Designing a minibinder for SepF

A phenylalanine sits on a loop of the cell division protein SepF, from Frankiaceae, with a second aromatic ring on a nearby strand and several arginines close by. This mix of greasy and positively charged surface is the target site for an 80-residue helical minibinder.

The target sequence: MSDDASPDEEALVFEVADYGDAHHAITAYRENGVVIVDYRAADEATQRRVADICTGASLARGFSPFRLATGVYFLTTGRFPTRTERQKFRD

The starting binder: QRRRYRRMTRREARRFRRLMRSVVRRLRREMAERGEEADAETVLRAQLNDAVQDFLDKNDGDFDPEDMRRMQRIIRELIQ

Predicted structure:
């Protein structure tokens, strides 16, 4: 049974406060092809590291993150974030 | 649940291509003024993603996956 992309696709959201959390988010990205990384709770230094990790992971696959909000990245292998995903973090 | 993907019209596709081309041209000019080199494509892709989100928001853009892939191909072609 493949990982079905349902018609109401929602990327999993990982709240990342430290490097270990980032590892889990990137693992999910590799497995599912999409993930949302919310690192707003991390301190500033950790936020920079997480943003770089996410950018690097996406670049290695030929893509770049979408910035859904300050401190919230959408990592993808092709599809754009849905309206629901874009609105979830909008102010 | 009445929500359905809709097809991008030919006019919308042309507008998208023009918009992305103008963004690419502007960003490349700005990077050239800074003397930049490595990672230019990464920065360009990130800024284009912002422009794509703006386009989708302004056009009520819940386009079907095929049209979304077409948009991605357009961007890839422009970055080359």

All the structures and binding changes here are computed predictions, and none is an experimental observation.

The loop phenylalanine is the target's F80, and the binder's V52, L56, M68, M71 and Q72 start out against it. The binder's N49 lies by the target's F66, while its D50, D57 and D60 face the target's arginines. At each step, a script makes a few substitutions in the running best, and the variant is compared with it. Substitutions always refer to the binder.

1. Is D60N/D62T deleterious to binding of the target? Yes, it is predicted to be. Both aspartates sit in a binder loop beside the target's R83, where D60 forms a salt bridge and a backbone hydrogen bond and D62 rests against the arginine. The variant has no reliable docked position. Taking negative charge away from an arginine is a plausible cause, though the substitutions can't be judged separately.

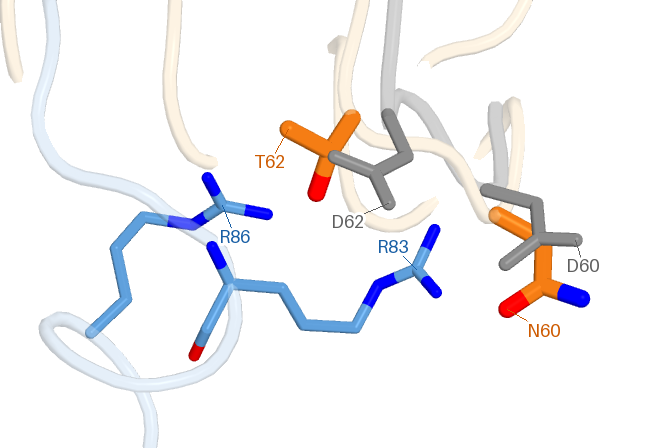
D60N/D62T laid onto the earlier design's pose near the target's R83 and R86, with old side chains gray, new ones orange and target residues blue. The close-ups each come from a single predicted structure, whose polar contacts are dashed; the text counts only contacts that most of the models share.

2. Does L56F/D57N leave the target bound more firmly than the running best does? No, less firmly, by prediction. In the binder's second helix, L56 lies against the target's F80 and R86, and D57 pairs with its R86 and R90. The new complex is too uncertain to read. Phenylalanine may crowd the leucine's space, and asparagine keeps the shape of aspartate without the charge that a salt bridge needs.

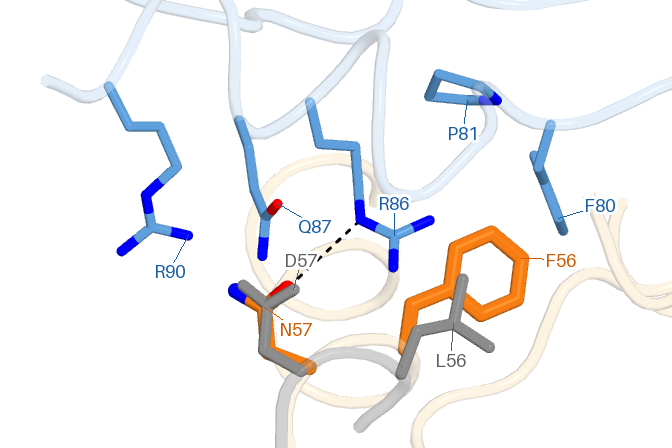
L56F/D57N beside the target's F80, R86 and R90.

3. Is L56V/D60Y harmful or helpful? Harmful, the prediction suggests, and the binder finds no settled placement. Valine is shorter than leucine and may fall short of the target's F80, while tyrosine puts a large neutral ring where an acid met the target's R83.

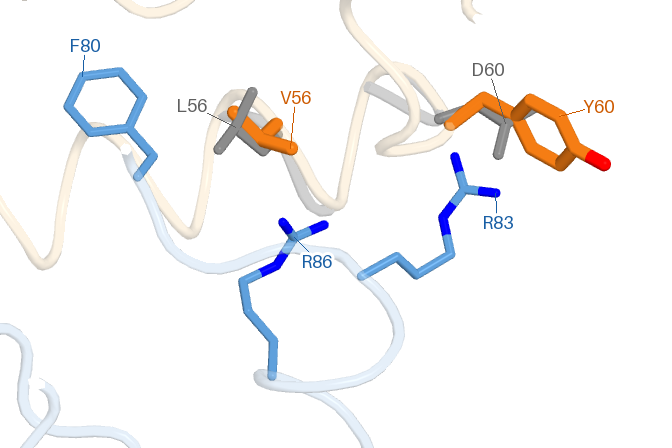
L56V/D60Y overlaid on the earlier pose, with the target's F80, R83 and R86.

4. What is the predicted binding consequence of T42N/D57S? Decline. The binder's T42 only grazes the target's T55, L59 and S64, whereas D57 is salt-bridged to its R86 and R90. With no dependable structure to inspect, the small, uncharged serine is the likelier suspect, but only by inference.

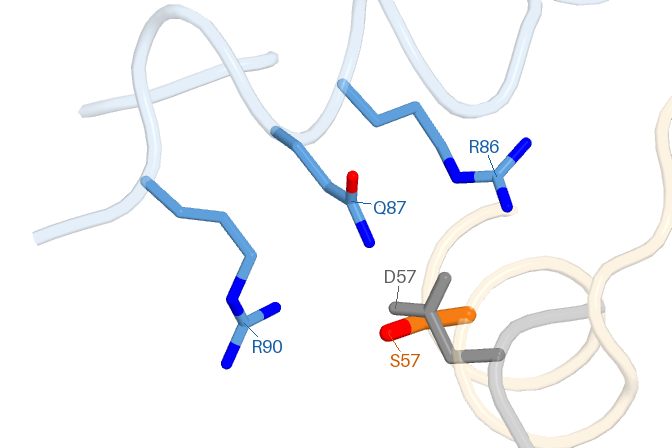
D57S near the target's R86, Q87 and R90.

5. Does R45Y/Q53D strengthen or weaken the complex? It weakens the modelled complex, leaving the docking unclear. The binder's R45 just brushes the target's G62 and S64. Q53 is more involved, hydrogen-bonding to the backbone of the target's R67 and lying against its R86. An acid might seem at home among arginines, but aspartate may be too short and polar to fill this spot.

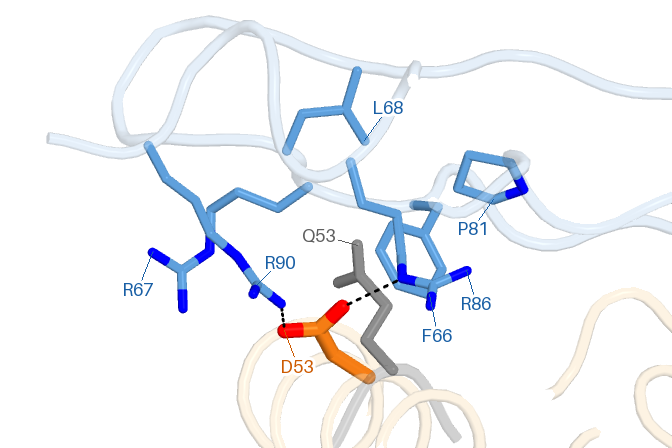
Q53D among the target's F66, R67, P81 and R86.

6. Is T42S/M71K deleterious to binding? Yes, it is expected to be, and no convincing pose emerges. T42S is a small change at the edge of the interface. M71K, in the binder's third helix, replaces a hydrophobic side chain touching the target's F80 with a charged one, which is probably a poor fit for an aromatic patch ringed by arginines.

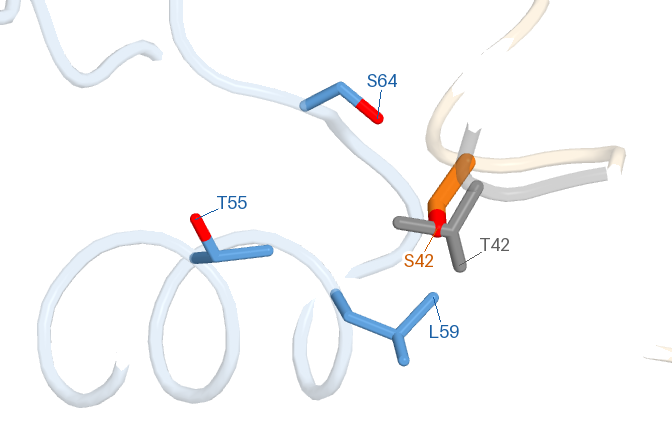
T42S placed on the earlier pose, near the target's T55, L59 and S64.

7. Does N49S/D50W/V52W hold the target more firmly than the running best does? No, the predicted hold is looser. The binder's N49 hydrogen-bonds to the backbone of the target's S64 and P65, D50 pairs with the target's R67, and V52 nestles against its F66 and F80. Shortening the first and turning the others into tryptophans puts all of this at risk. The binder's position becomes uncertain, and no single substitution can be blamed.

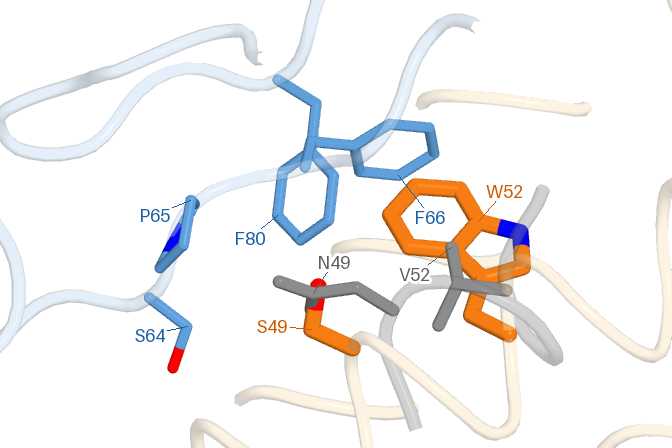
N49S and V52W with the target's S64, P65, F66 and F80.

8. Is Y5W/L56I harmful or helpful? Harmful, going by the prediction. The binder's Y5 makes only glancing contact with the target's P7, while L56 meets its F80 and R86. Isoleucine is as greasy as leucine but branches closer to the backbone, so shape may matter here. The variant offers no trustworthy structure to check that against.

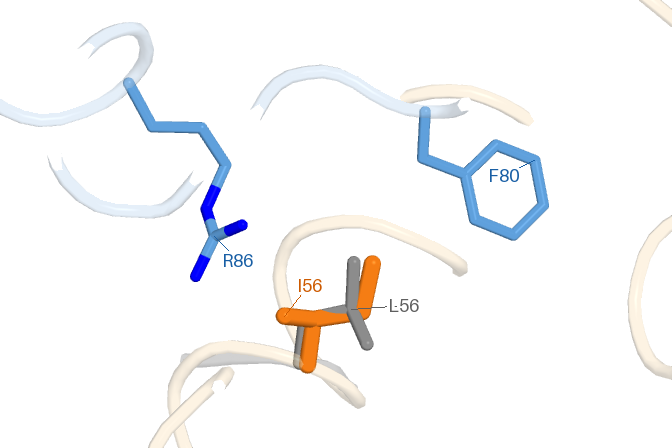
L56I superimposed on the earlier pose, beside the target's F80 and R86.

9. What verdict describes the computed effect of M68D/Q72H on binding? Improvement. In the binder's third helix, M68 simply leans on the target's F80. D68 keeps that contact, reaches the target's R79 and hydrogen-bonds to the F80 backbone. H72 preserves the glutamine's contact with F80 and its hydrogen bond to the target's G78 backbone, and adds packing with G78 and F63. The binder's D62 also gains a bond to the backbone of the target's R83. Polar groups that can both pack and hydrogen-bond seem to suit this loop, and the pair joins the running best.

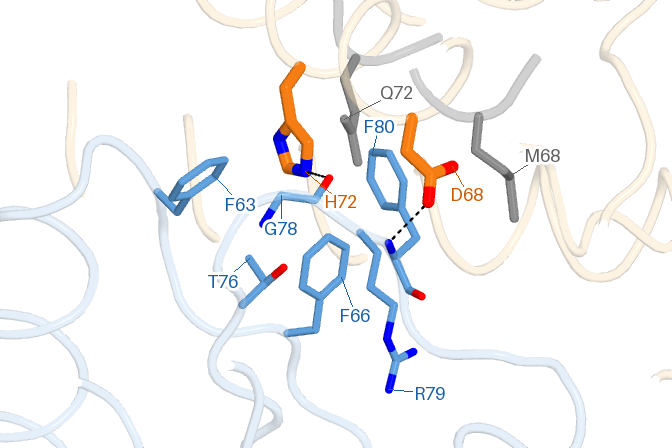
M68D/Q72H around the target's F63, G78, R79 and F80.

10. Does R2L/D60W strengthen or weaken the complex? It weakens it, in the model. Binder position 2 has no lasting contact with the target as either arginine or leucine. At position 60, the salt bridge to the target's R83 gives way to a faint touch from tryptophan, suggesting that a bulky ring has little to offer there.

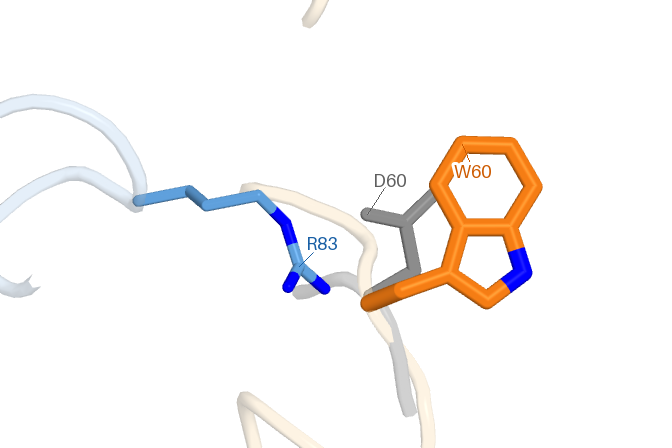
D60W next to the target's R83.

11. Is R45I/D57S deleterious to binding? Yes, severely so in the prediction. In the running best, the binder's R45 hydrogen-bonds to the backbone of the target's G62, and D57 pairs with the target's R86 and R90. Isoleucine's side chain can't donate that bond, and serine can't form a salt bridge. Either loss might explain why the variant has no well-defined pose.

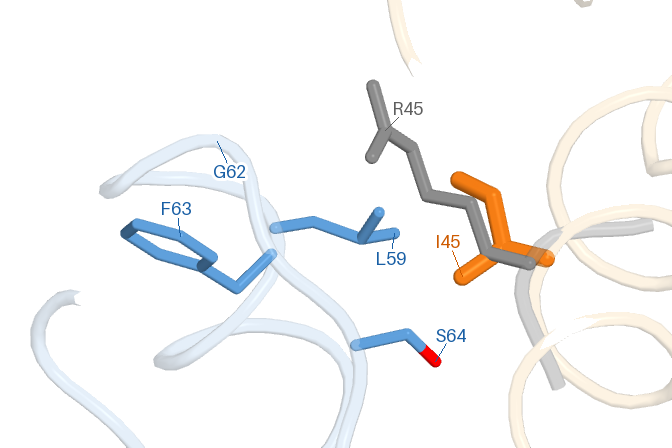
R45I laid onto the earlier pose, with the target's L59, G62, F63 and S64.

12. Does Q53L/D60E leave the target bound more firmly? Yes, more firmly, as modelled. The binder's L53 gives up the glutamine's hydrogen bond to the target's R67 backbone, keeps its packing with F66 and R86, and picks up P81. E60 retains the negative charge but only skims the target's R83, where D60 had a salt bridge. The binder's L56 gains a backbone hydrogen bond to the target's R86. A hydrophobic fit at position 53 is an appealing explanation, though it isn't tested alone. Both substitutions carry forward.

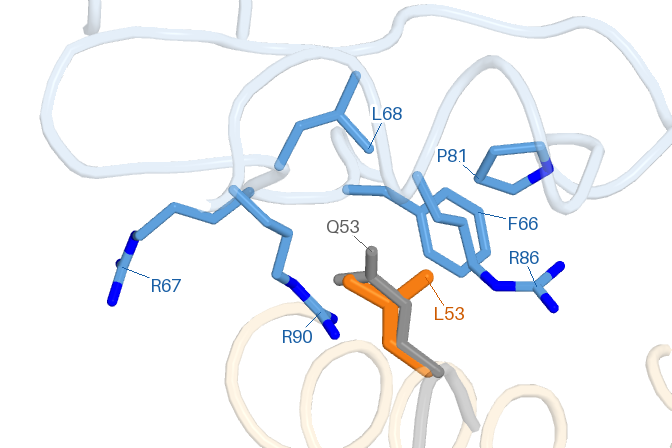
Q53L against the target's F66, R67, P81 and R86.

13. Is T42I/A46D/V52I harmful or helpful? Neither, apparently: predicted binding is about the same. The binder's I42 packs against the target's L59, which threonine hardly reached, and D46 trades alanine's light touch on the target's S64 for a salt bridge with R67. I52 meets the target's F66 and F80 as valine did, and the binder's R45 settles against S64. The contacts don't explain the lack of a gain, and the running best is unchanged.

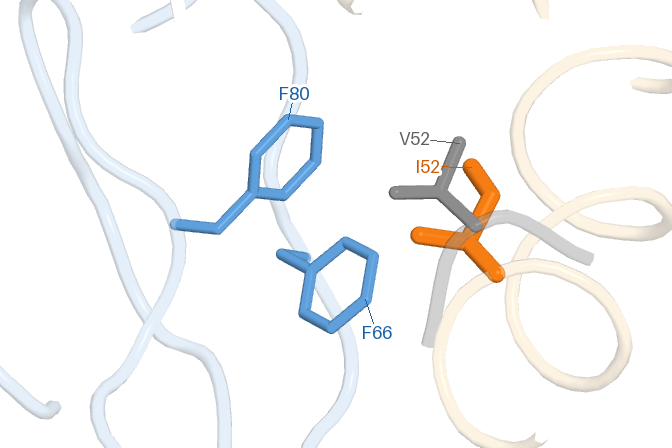
V52I with the target's F66 and F80.

14. What does R3S/N49D/L56V do to predicted binding? Decline, and a steep one, with no credible docking left. Serine can't maintain the binder R3's salt bridge to the target's E9, and valine shortens the side chain that meets the target's F80. N49D may matter too: asparagine can donate hydrogen bonds to backbone carbonyls around the target's S64 and P65, while aspartate ordinarily only accepts them.

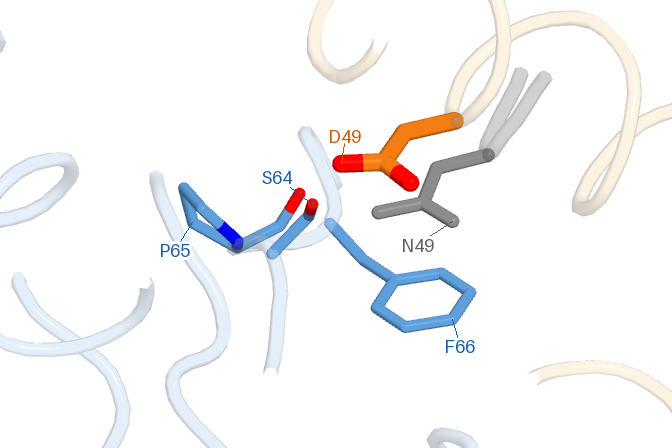
N49D facing the target's S64, P65 and F66.

15. Does R45T/D57Y strengthen or weaken the complex? It greatly weakens the computed complex. Binder position 45 is marginal before and after, with threonine just grazing the target's S64. Y57 lies along the target's R86 and R90 and hydrogen-bonds to the R86 backbone, but the aspartate's salt bridges are gone. As with asparagine and serine here, the missing charge is a likely cause.

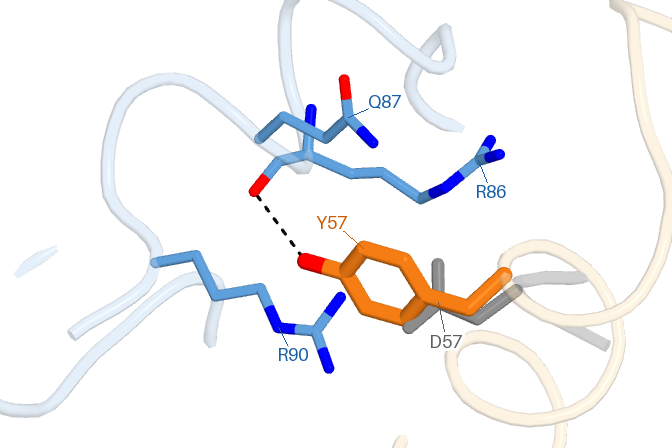
D57Y alongside the target's R86 and R90.

16. Is R2H/D62R deleterious to binding? Yes, according to the prediction. Binder position 2 stays clear of the target. D62, however, touches the target's T82, hydrogen-bonds to its R83 backbone and pairs with its R86, and R62 keeps none of this. The binder's L56 also loses its backbone bond to R86. Repulsion between arginines is the natural reading.

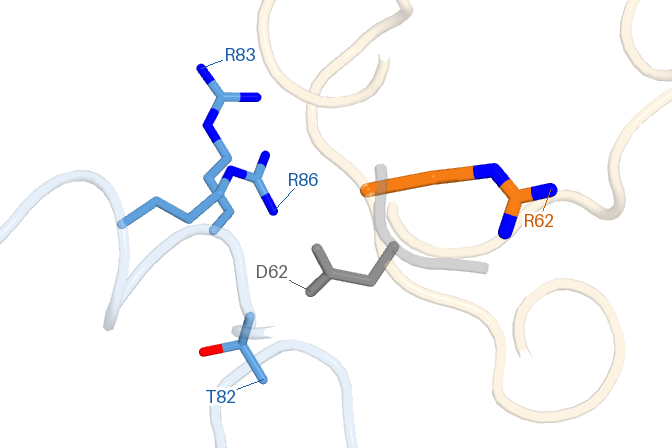
D62R near the target's T82, R83 and R86.

17. Does R45T/D68H/M71K bind the target more firmly than the running best does? No, it is expected to bind far less firmly, and its placement is unresolved. The binder's R45 is peripheral, but D68 and M71 both touch the target's F80, with D68 also bonding to its backbone. Histidine may fit that bond poorly, and lysine again brings positive charge up to the ring.

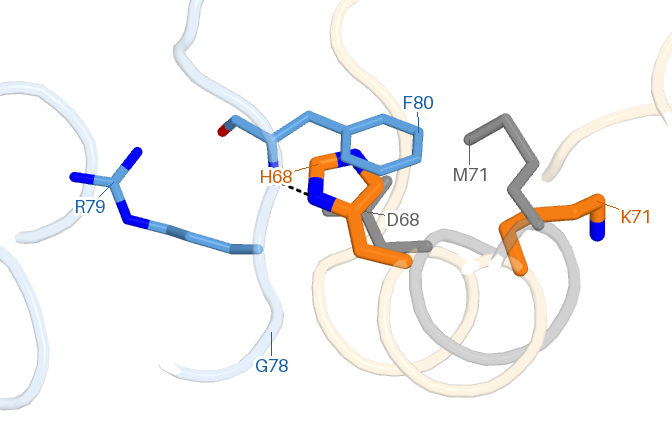
D68H/M71K by the target's G78, R79 and F80.

18. Is R3I/D68Q/L78A harmful or helpful? Very helpful, by prediction. Near the binder's N terminus, I3 exchanges the arginine's salt bridge with the target's E9 for packing on T82. Q68 keeps the aspartate's contact and backbone hydrogen bond with the target's F80 and also packs against R79, so that bond doesn't seem to need a charge. Binder position 78 has no persistent target contact before or after. These modest changes don't fully explain so large a gain, or show which substitution supplies it. All three are kept.

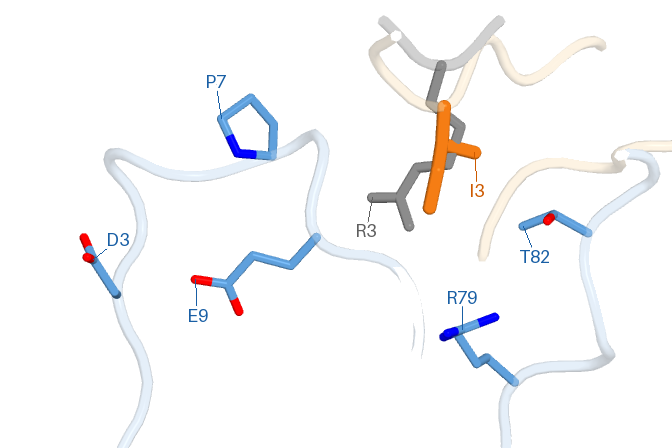
R3I with the target's P7, E9, R79 and T82.

That variant is the overall best. It differs from the start by R3I/Q53L/D60E/M68Q/Q72H/L78A, has a confidently modelled interface and is predicted to bind far better.

The final binder: QRIRYRRMTRREARRFRRLMRSVVRRLRREMAERGEEADAETVLRAQLNDAVLDFLDKNEGDFDPEDQRRMHRIIREAIQ

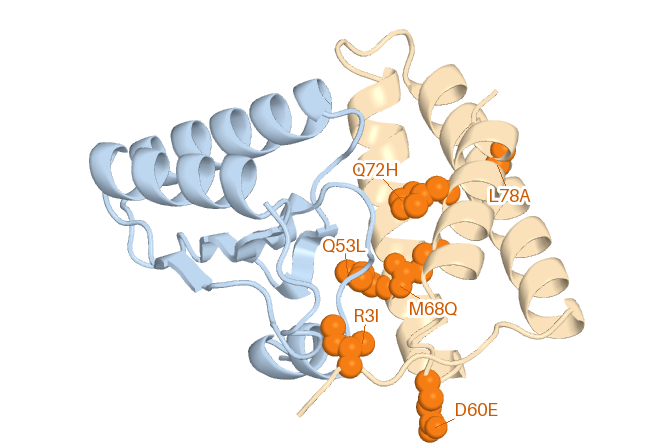
The final complex, with the target pale blue, the binder pale orange and side chains that differ from the start as orange spheres.

So what does SepF want from a binder? Every step changes several residues, so these preferences are inferences. The predictions favor hydrophobic cover for the target's F66 and F80: valine or isoleucine at binder position 52, leucine at 53 and 56, and methionine at 71. Beside that core, they favor side chains that hydrogen-bond to the target's backbone, with the binder's N49 at S64 and P65, Q68 at F80, and H72 at G78. The binder's I3 adds a contact with the target's T82.

Facing the target's arginines, the predictions favor acids. The binder's D50 pairs with R67, and its D57 and D62 with R86. Position 60 takes aspartate or glutamate near R83, although the final glutamate makes a backbone hydrogen bond there in place of a salt bridge.

The changes to avoid are those that recur in variants predicted to bind worse: removing the acid at binder position 57, 60 or 62, reshaping L56, replacing N49 or R45, and putting lysine at 71.